Interviewer: How does an antibody grip a surface where glutamine amides, a histidine and charged groups mingle with small patches of hydrocarbon? That is the problem at this site on ThiS, a sulfur carrier protein from Alteromonadaceae.

The target sequence is MINIEFNGQAQSLDAELNIEQLLALHQQAPEGIAVVLNGNIVTRSEWASTKLADQAKVRVFRAIAGG

The starting antibody Fv is VH: QVQLQQSGAELVRAGSSVKMSCKASGYSFSLYSINWVKQRPGQGLEWIGYIIPISSGSSYNEKFKGKTTLTVDRSSSTAYMQLRSLTSEDAAVYFCARLGYKSPTFPLIGFDSWGQGTTLTVSS VL: DIQMTQTTSSLSASLGDRVTISCRASQDISKYLNWYQQKPDGTVKLLIYYASNLQSGVPSRFSGSGSGTDYSLTISNLEHEDIATYFCQQSYDLPLTFGGGTKLEIK

Predicted structure:
């Protein structure tokens, strides 16, 4: 069991997930978003290989079209 | 075969609360978010929010924050939605639906399994 | 919020016809567009996901197309069982939103 934060919401996980799985569960379409893990950008090609560790802080930002 | 079986119709007084259920079978309940959708008579569909059973992580349509609480019981593979402070605007059919996906994870499949709906009637 | 518009609220067609139901998004949704069928008894099922992918178990006479802001569902060789209301739904950004629906009747 690990404790993470997703967009400021604390969550407990009792399965090992990667960033891609977390995004899918939170219904985040991959186009037009930036993902920041513990202050560092995780590119889309890294999502499936980036496992969530205890105390991970994940932020998802939508890059606004035209902005 | 994925199935979502919802609890029966409710007739509830205005001002009170109601809790309805959505029992899942035929898949690994913990690994798929459960979404809730409202349909008032003669109107379209409104997304209420979702809950992720493995983490209890959730997101709500802002319109329904304060009105709804989504919970899960993983041991019984059941999702719940509580509506509070009922008014006539809450009278509707409420659906639960599973968000589908496959490996690789994207693109998402959308709501690939729906419950049969729970009809809520609110009495004055 | 992304608004989804189905300008045709109802339409009437004959058995064997080809019909097309349109759906427009208020912004580019990158093909994250699903189609659902709601039968008269209230049951709902997924037909098409990601604009054009046919869900397992759905007859091949259903097809979807579109990109950007403009999407459509086509039903060929219309059958009596196709009497339903059809909803588009974007899955690009939260909150998820649905079109107002298009009710199909067989005359």
């Amino acid at each position: 069991m690990i404790n993470i934060e997703f967009n400021g919401q604390a969550q407990s996980l009792d399965a090992e997930l990667n960033i891609e799985q977390l995004l899918a569960l939170h219904q985040q379409a991959p186009e037009g978003i930036a993902v920041v893990l513990n202050g560092n950008i995780v590119t889309r090609s890294e999502w499936a290989s980036t496992k969530l560790a205890d105390q991970a802080k994940v932020r998802v930002f939508r890059a606004i079209a035209g902005g | 075969q994925v199935q979502l079986q919802q609890s029966g119709a409710e007739l509830v007084r205005a001002g009170s609360s109601v809790k309805m259920s959505c029992k899942a079978s035929g898949y690994s309940f913990s690994l798929y978010s459960i979404n809730w959708v409202k349909q008032r008579p003669g109107q379209g569909l409104e997304w209420i929010g979702y809950i992720i059973p493995i983490s209890s992580g959730s997101s709500y349509n802002e319109k329904f924050k304060g009105k709804t609480t989504l919970t899960v019981d993983r041991s019984s593979s059941t999702a719940y939605m509580q509506l509070r402070s009922l008014t006539s605007e809450d009278a509707a059919v409420y659906f639960c639906a599973r968000l589908g996906y496959k490996s690789p994870t994207f693109p998402l499949i959308g709501f690939d399994s729906w419950g049969q709906g729970t009809t809520l009637t609110v009495s004055s | 919020d992304i608004q989804m518009t189905q300008t045709t609220s109802s339409l009437s067609a004959s058995l064997g016809d080809r019909v097309t139901i349109s759906c427009r998004a208020s912004q580019d949704i990158s093909k994250y567009l699903n189609w659902y069928q709601q039968k008269p008894d209230g049951t709902v099922k997924l037909l098409i996901y990601y604009a054009s992918n046919l869900q397992s178990g759905v007859p091949s006479r259903f097809s979807g197309s579109g990109s950007g802001t403009d999407y459509s569902l086509t039903i060929s060789n219309l059958e009596h069982e196709d009497i339903a209301t059809y909803f588009c739904q974007q899955s690009y950004d939260l909150p998820l939103t649905f079109g107002g629906g298009t009710k199909l009747e067989i005359k």

Designer: Polar groups give up water when buried, so they need well-placed partners in return. Everything we say about structures and binding comes from computed predictions, with nothing measured. Numbering is sequential along each chain, and I mark antibody residues as heavy or light.

Interviewer: Is heavy Y50R a gain, a loss or neutral for binding?

Designer: A large predicted loss. In CDR-H2, the tyrosine hydrogen-bonds to the backbone and side chain of target H26 and lies against H26 and Q27. With arginine, no reliable binding arrangement emerges. A flexible, charged side chain probably cannot replace that flat ring and its hydroxyl.

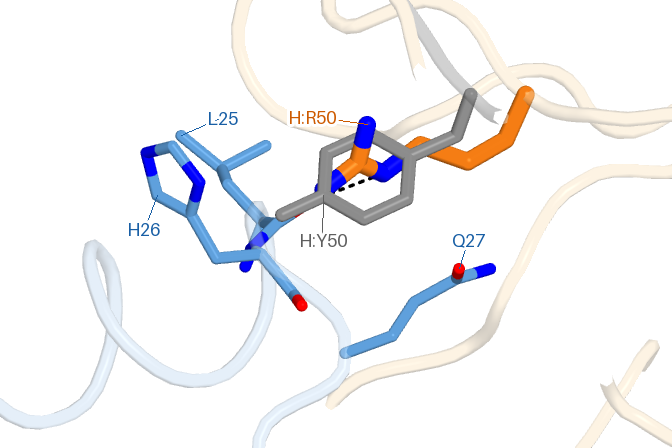
Heavy Y50R beside target L25, H26 and Q27, with the old side chain gray, the new one orange and target residues blue. Throughout, dashed lines are the polar contacts of just the one model drawn; the text counts only contacts that most of the models share.

Interviewer: Your verdict on heavy L99F?

Designer: Predicted to be beneficial. This CDR-H3 position keeps its contact with target Q27, while heavy Y101 gains packing against target A24 and heavy L108 against target Q28. The ring may help settle the loop. This candidate becomes the template, the best design so far, on which changes are made.

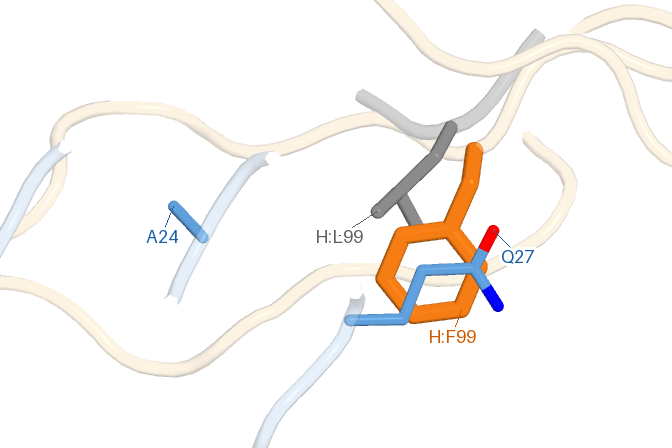
Heavy L99F with target A24 and Q27.

Interviewer: With heavy F99V and light Y32M, would the complex be more or less stable?

Designer: Much less stable, as modelled. Heavy F99 covers target Q27, while light Y32, in CDR-L1, lies along target A29, P30 and E31 and hydrogen-bonds to E31. Without both rings, the antibody has no dependable placement. Either loss could be responsible.

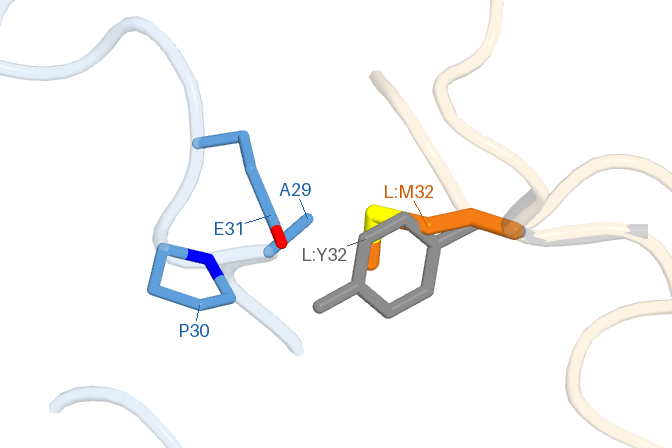
Light Y32M, laid onto the template's pose, with target A29, P30 and E31.

Interviewer: Is binding better after heavy S55D and heavy T105S?

Designer: No, it's predicted to be far worse. In the template, heavy S55 in CDR-H2 hydrogen-bonds to target Q11, and heavy T105 in CDR-H3 rests against target E20. The candidate's contacts are too uncertain to read. Burying a charge or losing threonine's methyl group might be costly.

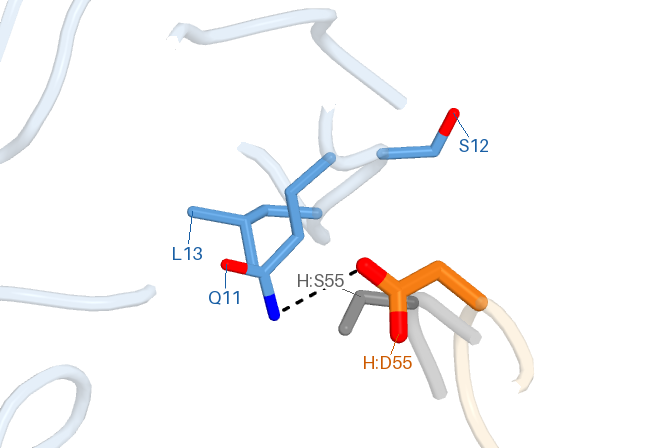
Heavy S55D with target Q11, S12 and L13.

Interviewer: How would you label heavy T105H with light Y92N?

Designer: A predicted loss. Light Y92, in CDR-L3, holds target R62 through packing and hydrogen bonds, whereas asparagine only grazes it. The histidine likewise keeps little of threonine's contact with target E20, and heavy L108 shifts from target Q28 to A29. Either weakened site could contribute.

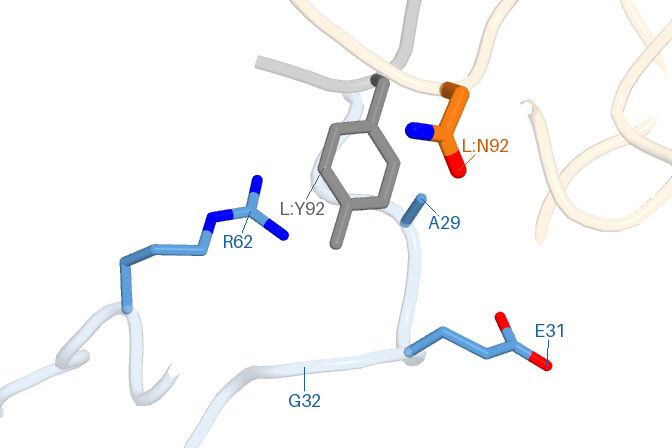
Light Y92N with target A29, E31, G32 and R62.

Interviewer: What's the verdict on heavy Y50W with heavy S58G?

Designer: Strongly detrimental in the prediction, with no trustworthy docking. In the template, heavy Y50 bonds to target H26, and the backbone of heavy S58 to target Q9. Tryptophan is bulkier and lacks the hydroxyl, while glycine may loosen CDR-H2. I can't separate those effects.

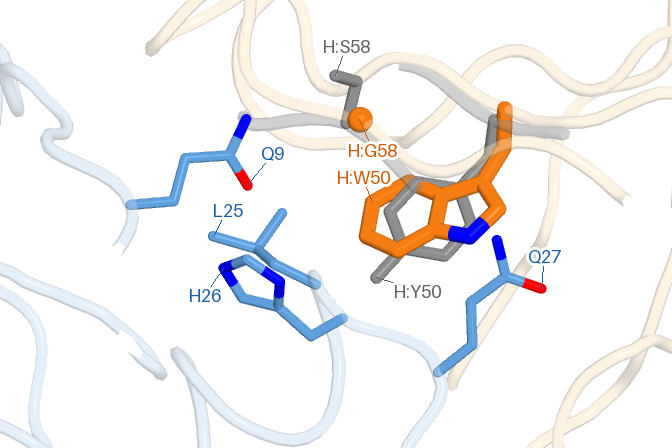
Heavy Y50W and heavy S58G with target Q9, L25, H26 and Q27.

Interviewer: Would heavy L31G and heavy F99W make the complex more or less stable?

Designer: Far less stable, by prediction. Heavy position 31, in CDR-H1, only brushes target L25 either way. Tryptophan still meets target Q27, but heavy L108 leaves target Q27 and Q28 for A29. The larger ring may displace its neighbour, though the glycine could also matter.

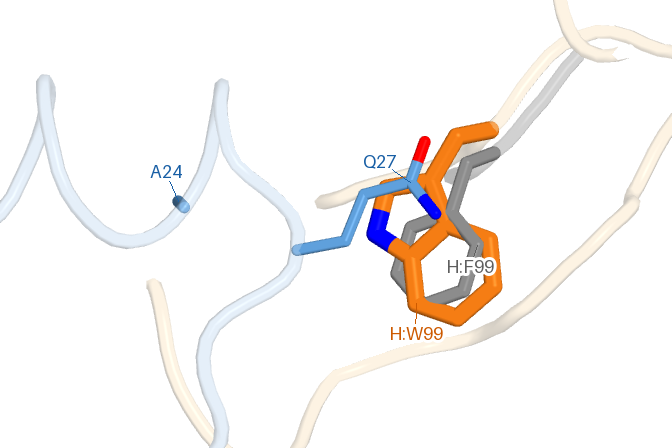
Heavy F99W with target A24 and Q27.

Interviewer: Does binding improve with heavy N35H and light S91R, or not?

Designer: It's expected to worsen. The histidine in CDR-H1 preserves asparagine's hydrogen bond to target Q27 and adds packing, while the arginine in CDR-L3 just skims target A29. Although CDR-H3 gains contacts, heavy Y50 loses its packing against target H26 and Q27, as does light S30 against target E31. Those losses seem to outweigh the additions.

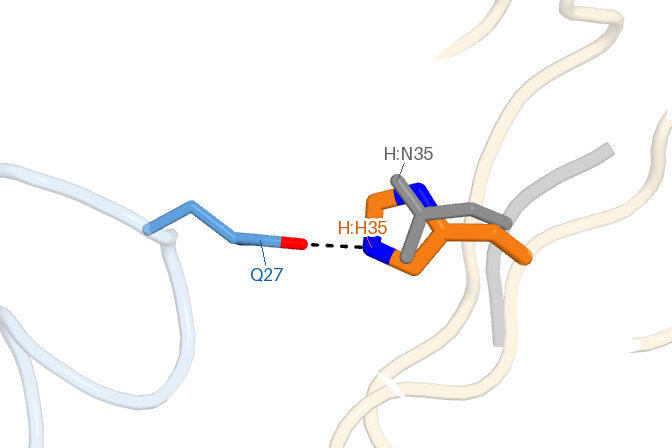
Heavy N35H with target Q27.

Interviewer: Gain, loss or neutral for heavy Y32V with light Y32K?

Designer: A large computed loss, leaving no convincing bound arrangement. The heavy tyrosine, in CDR-H1, hardly reaches target L25, whereas the light one covers target A29 through E31. That makes me suspect the light change, but this pair cannot establish it.

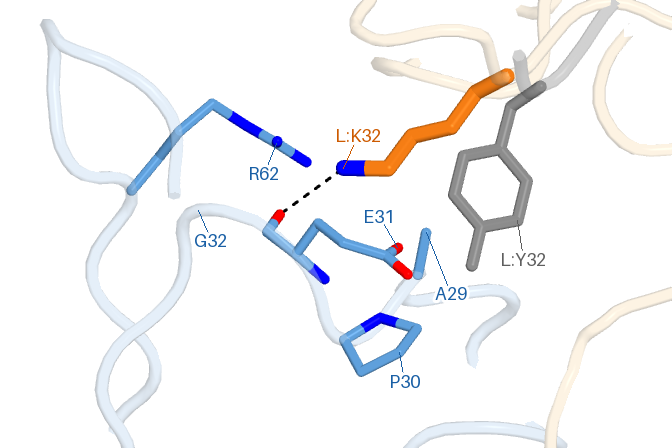
Light Y32K with target A29, P30, E31, G32 and R62.

Interviewer: And the verdict on heavy Y32H with heavy F106Y?

Designer: Beneficial, as predicted. Heavy position 32 stays at the fringe of target L25. Heavy F106, in CDR-H3, touches the target in the starting design but has no consistent contact in the template. Tyrosine there lies against target E20 and P30 and hydrogen-bonds to the Q28 backbone. Its hydroxyl plausibly anchors the ring, though neither change is isolated. Both join the template.

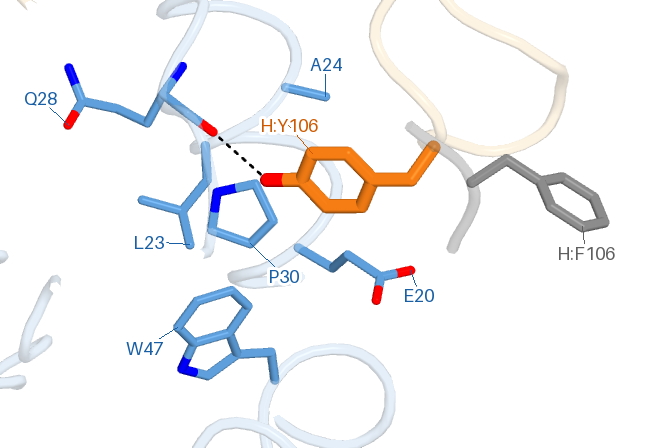
Heavy F106Y with target E20, L23, A24, Q28, P30 and W47.

Interviewer: If heavy S33R and heavy S58Y go in, is the complex more or less stable?

Designer: Much less stable in the prediction, with no clear way to dock. Heavy S33, in CDR-H1, hydrogen-bonds to target Q27, and heavy S58 to target Q9. Serine allows a close approach, which either bulky replacement might obstruct.

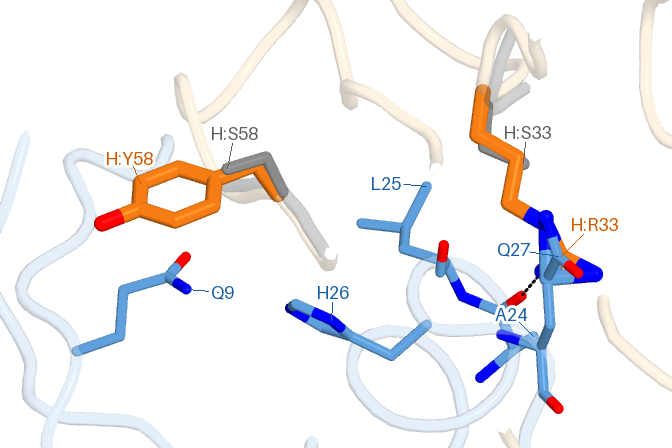
Heavy S33R and heavy S58Y with target Q9, A24, L25, H26 and Q27.

Interviewer: Is binding better after heavy S55Y and light Y50I?

Designer: No, far worse as modelled. The new tyrosine reaches target H26, but serine's hydrogen bond to target Q11 disappears, as do those from heavy S58 to target Q9. In CDR-L2, isoleucine gives up a faint contact with target E31. The added bulk may pry CDR-H2 away from the glutamines, though the light change could share the blame.

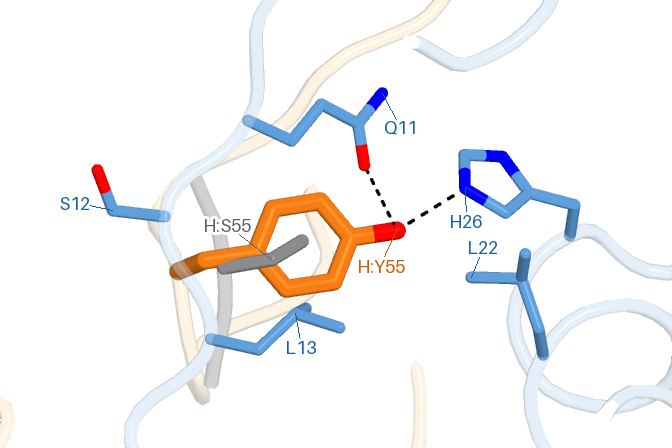
Heavy S55Y with target Q11, S12, L13, L22 and H26.

Interviewer: Which label does heavy I54V get?

Designer: A large predicted loss. Isoleucine in CDR-H2 lightly brushes target S12 through A15, and L25. Valine sits more closely against target L13, D14 and A15, yet heavy S58 loses its bonds to target Q9, and heavy T105 its contact with target Q21. Perhaps the shorter side chain draws the loop out of register.

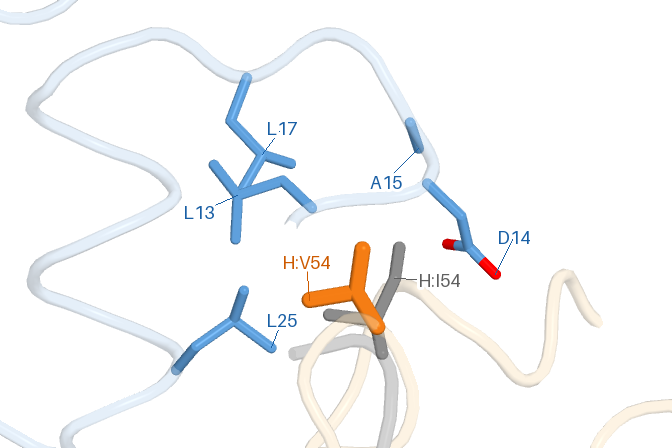
Heavy I54V with target L13, D14, A15, L17 and L25.

Interviewer: Your verdict on heavy G100N?

Designer: About neutral for predicted binding. Neither residue at this CDR-H3 position makes a lasting contact with the target, so the added amide presumably has no partner there. The template keeps glycine.

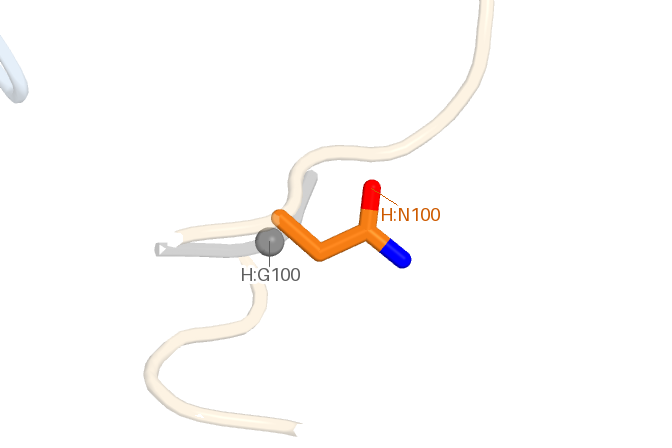
Heavy G100N, with no target residue close enough to draw.

Interviewer: Would light Y32K alone make the complex more or less stable?

Designer: Far less stable, the prediction says, and the antibody again has no reliable placement. So this change is damaging even without heavy Y32V. Lysine might seem a natural partner for target E31, but it probably cannot replace tyrosine's broad contact across target A29, P30 and E31.

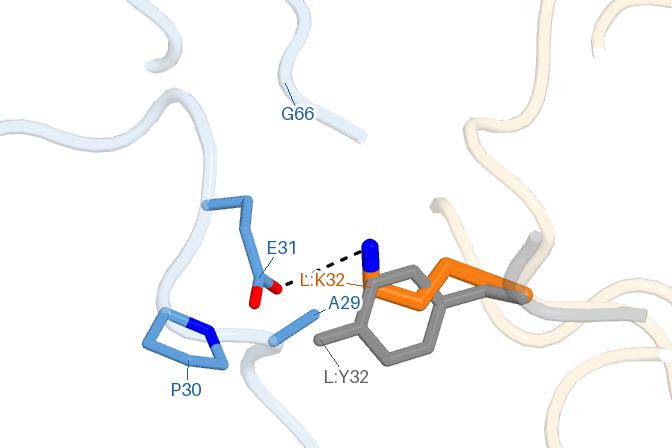
Light Y32K with target A29, P30, E31 and G66.

Interviewer: Is binding better with heavy S58N and light S91Y, or not?

Designer: Better, yes, by prediction. Asparagine keeps the backbone and side-chain hydrogen bonding that serine has with target Q9. The tyrosine only grazes target Q27 and A29, where serine grazes A29. These contacts don't explain the improvement or show which change matters. Both enter the template.

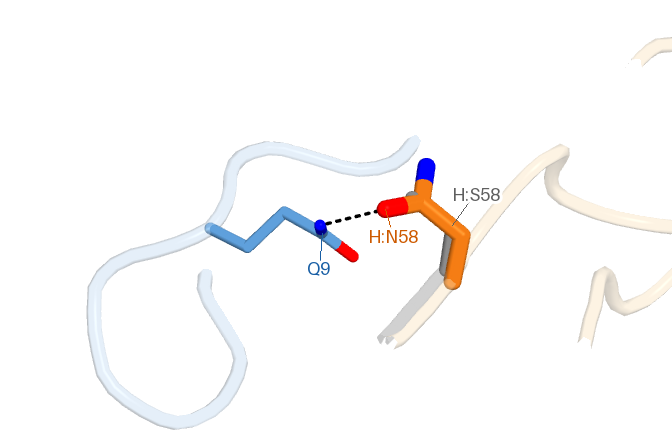
Heavy S58N with target Q9.

Interviewer: Is heavy G57S a gain, a loss or neutral?

Designer: A predicted loss. Glycine in CDR-H2 sits lightly near target Q9, Q11 and H26. Serine bonds to Q9 and presses against Q11, but heavy N58 loses its side-chain bond to target Q9. The neighbours may compete for the same amide.

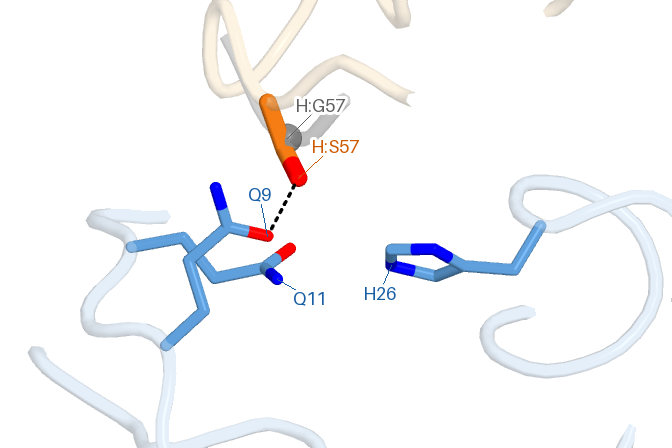
Heavy G57S with target Q9, Q11 and H26.

Interviewer: Which design comes out best overall?

Designer: The template carrying heavy Y32H, S58N, L99F and F106Y, plus light S91Y. It is predicted to bind far better than the start, and its interface is modelled with confidence.

Its sequence is VH: QVQLQQSGAELVRAGSSVKMSCKASGYSFSLHSINWVKQRPGQGLEWIGYIIPISSGNSYNEKFKGKTTLTVDRSSSTAYMQLRSLTSEDAAVYFCARFGYKSPTYPLIGFDSWGQGTTLTVSS VL: DIQMTQTTSSLSASLGDRVTISCRASQDISKYLNWYQQKPDGTVKLLIYYASNLQSGVPSRFSGSGSGTDYSLTISNLEHEDIATYFCQQYYDLPLTFGGGTKLEIK

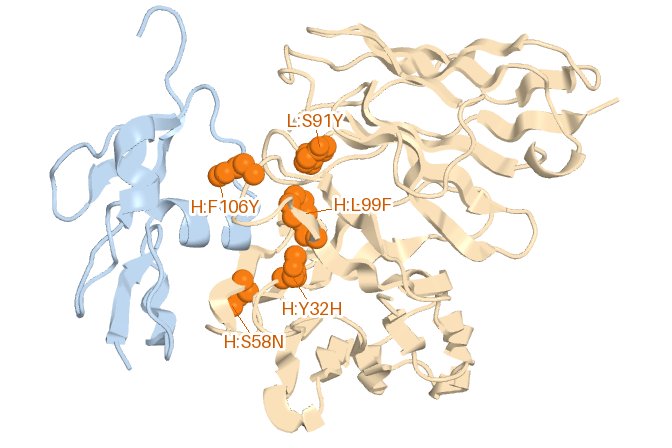
The whole final complex, with the target pale blue, the binder pale orange and side chains that differ from the start as orange spheres.

Interviewer: So what does this target want from a binder?

Designer: The predictions favor compact polar partners for its glutamines, with aromatic rings alongside. Heavy S33 and N35 hydrogen-bond to target Q27, heavy F99 lies against it, and heavy Y50 and I52 hold target H26. Heavy S55 and N58 pair with target Q11 and Q9, respectively.

Light Y32 and heavy Y106 put rings against target P30, heavy Y101 and L108 cover target A24, and heavy T105 meets target E20. Light Y92 and the acidic light D93 hold target R62, while heavy R74 forms a salt bridge with target D14.

Interviewer: And what should a design avoid?

Designer: Single changes argue against arginine at heavy 50, lysine at light 32, valine at heavy 54 and serine at heavy 57. Paired changes suggest, less firmly, keeping phenylalanine at heavy 99, tyrosine at light 92 and small side chains at heavy 33 and 55. Above all, the predictions favor preserving the network around target Q9, Q11, H26 and Q27, since candidates that add contacts at its expense fare worse.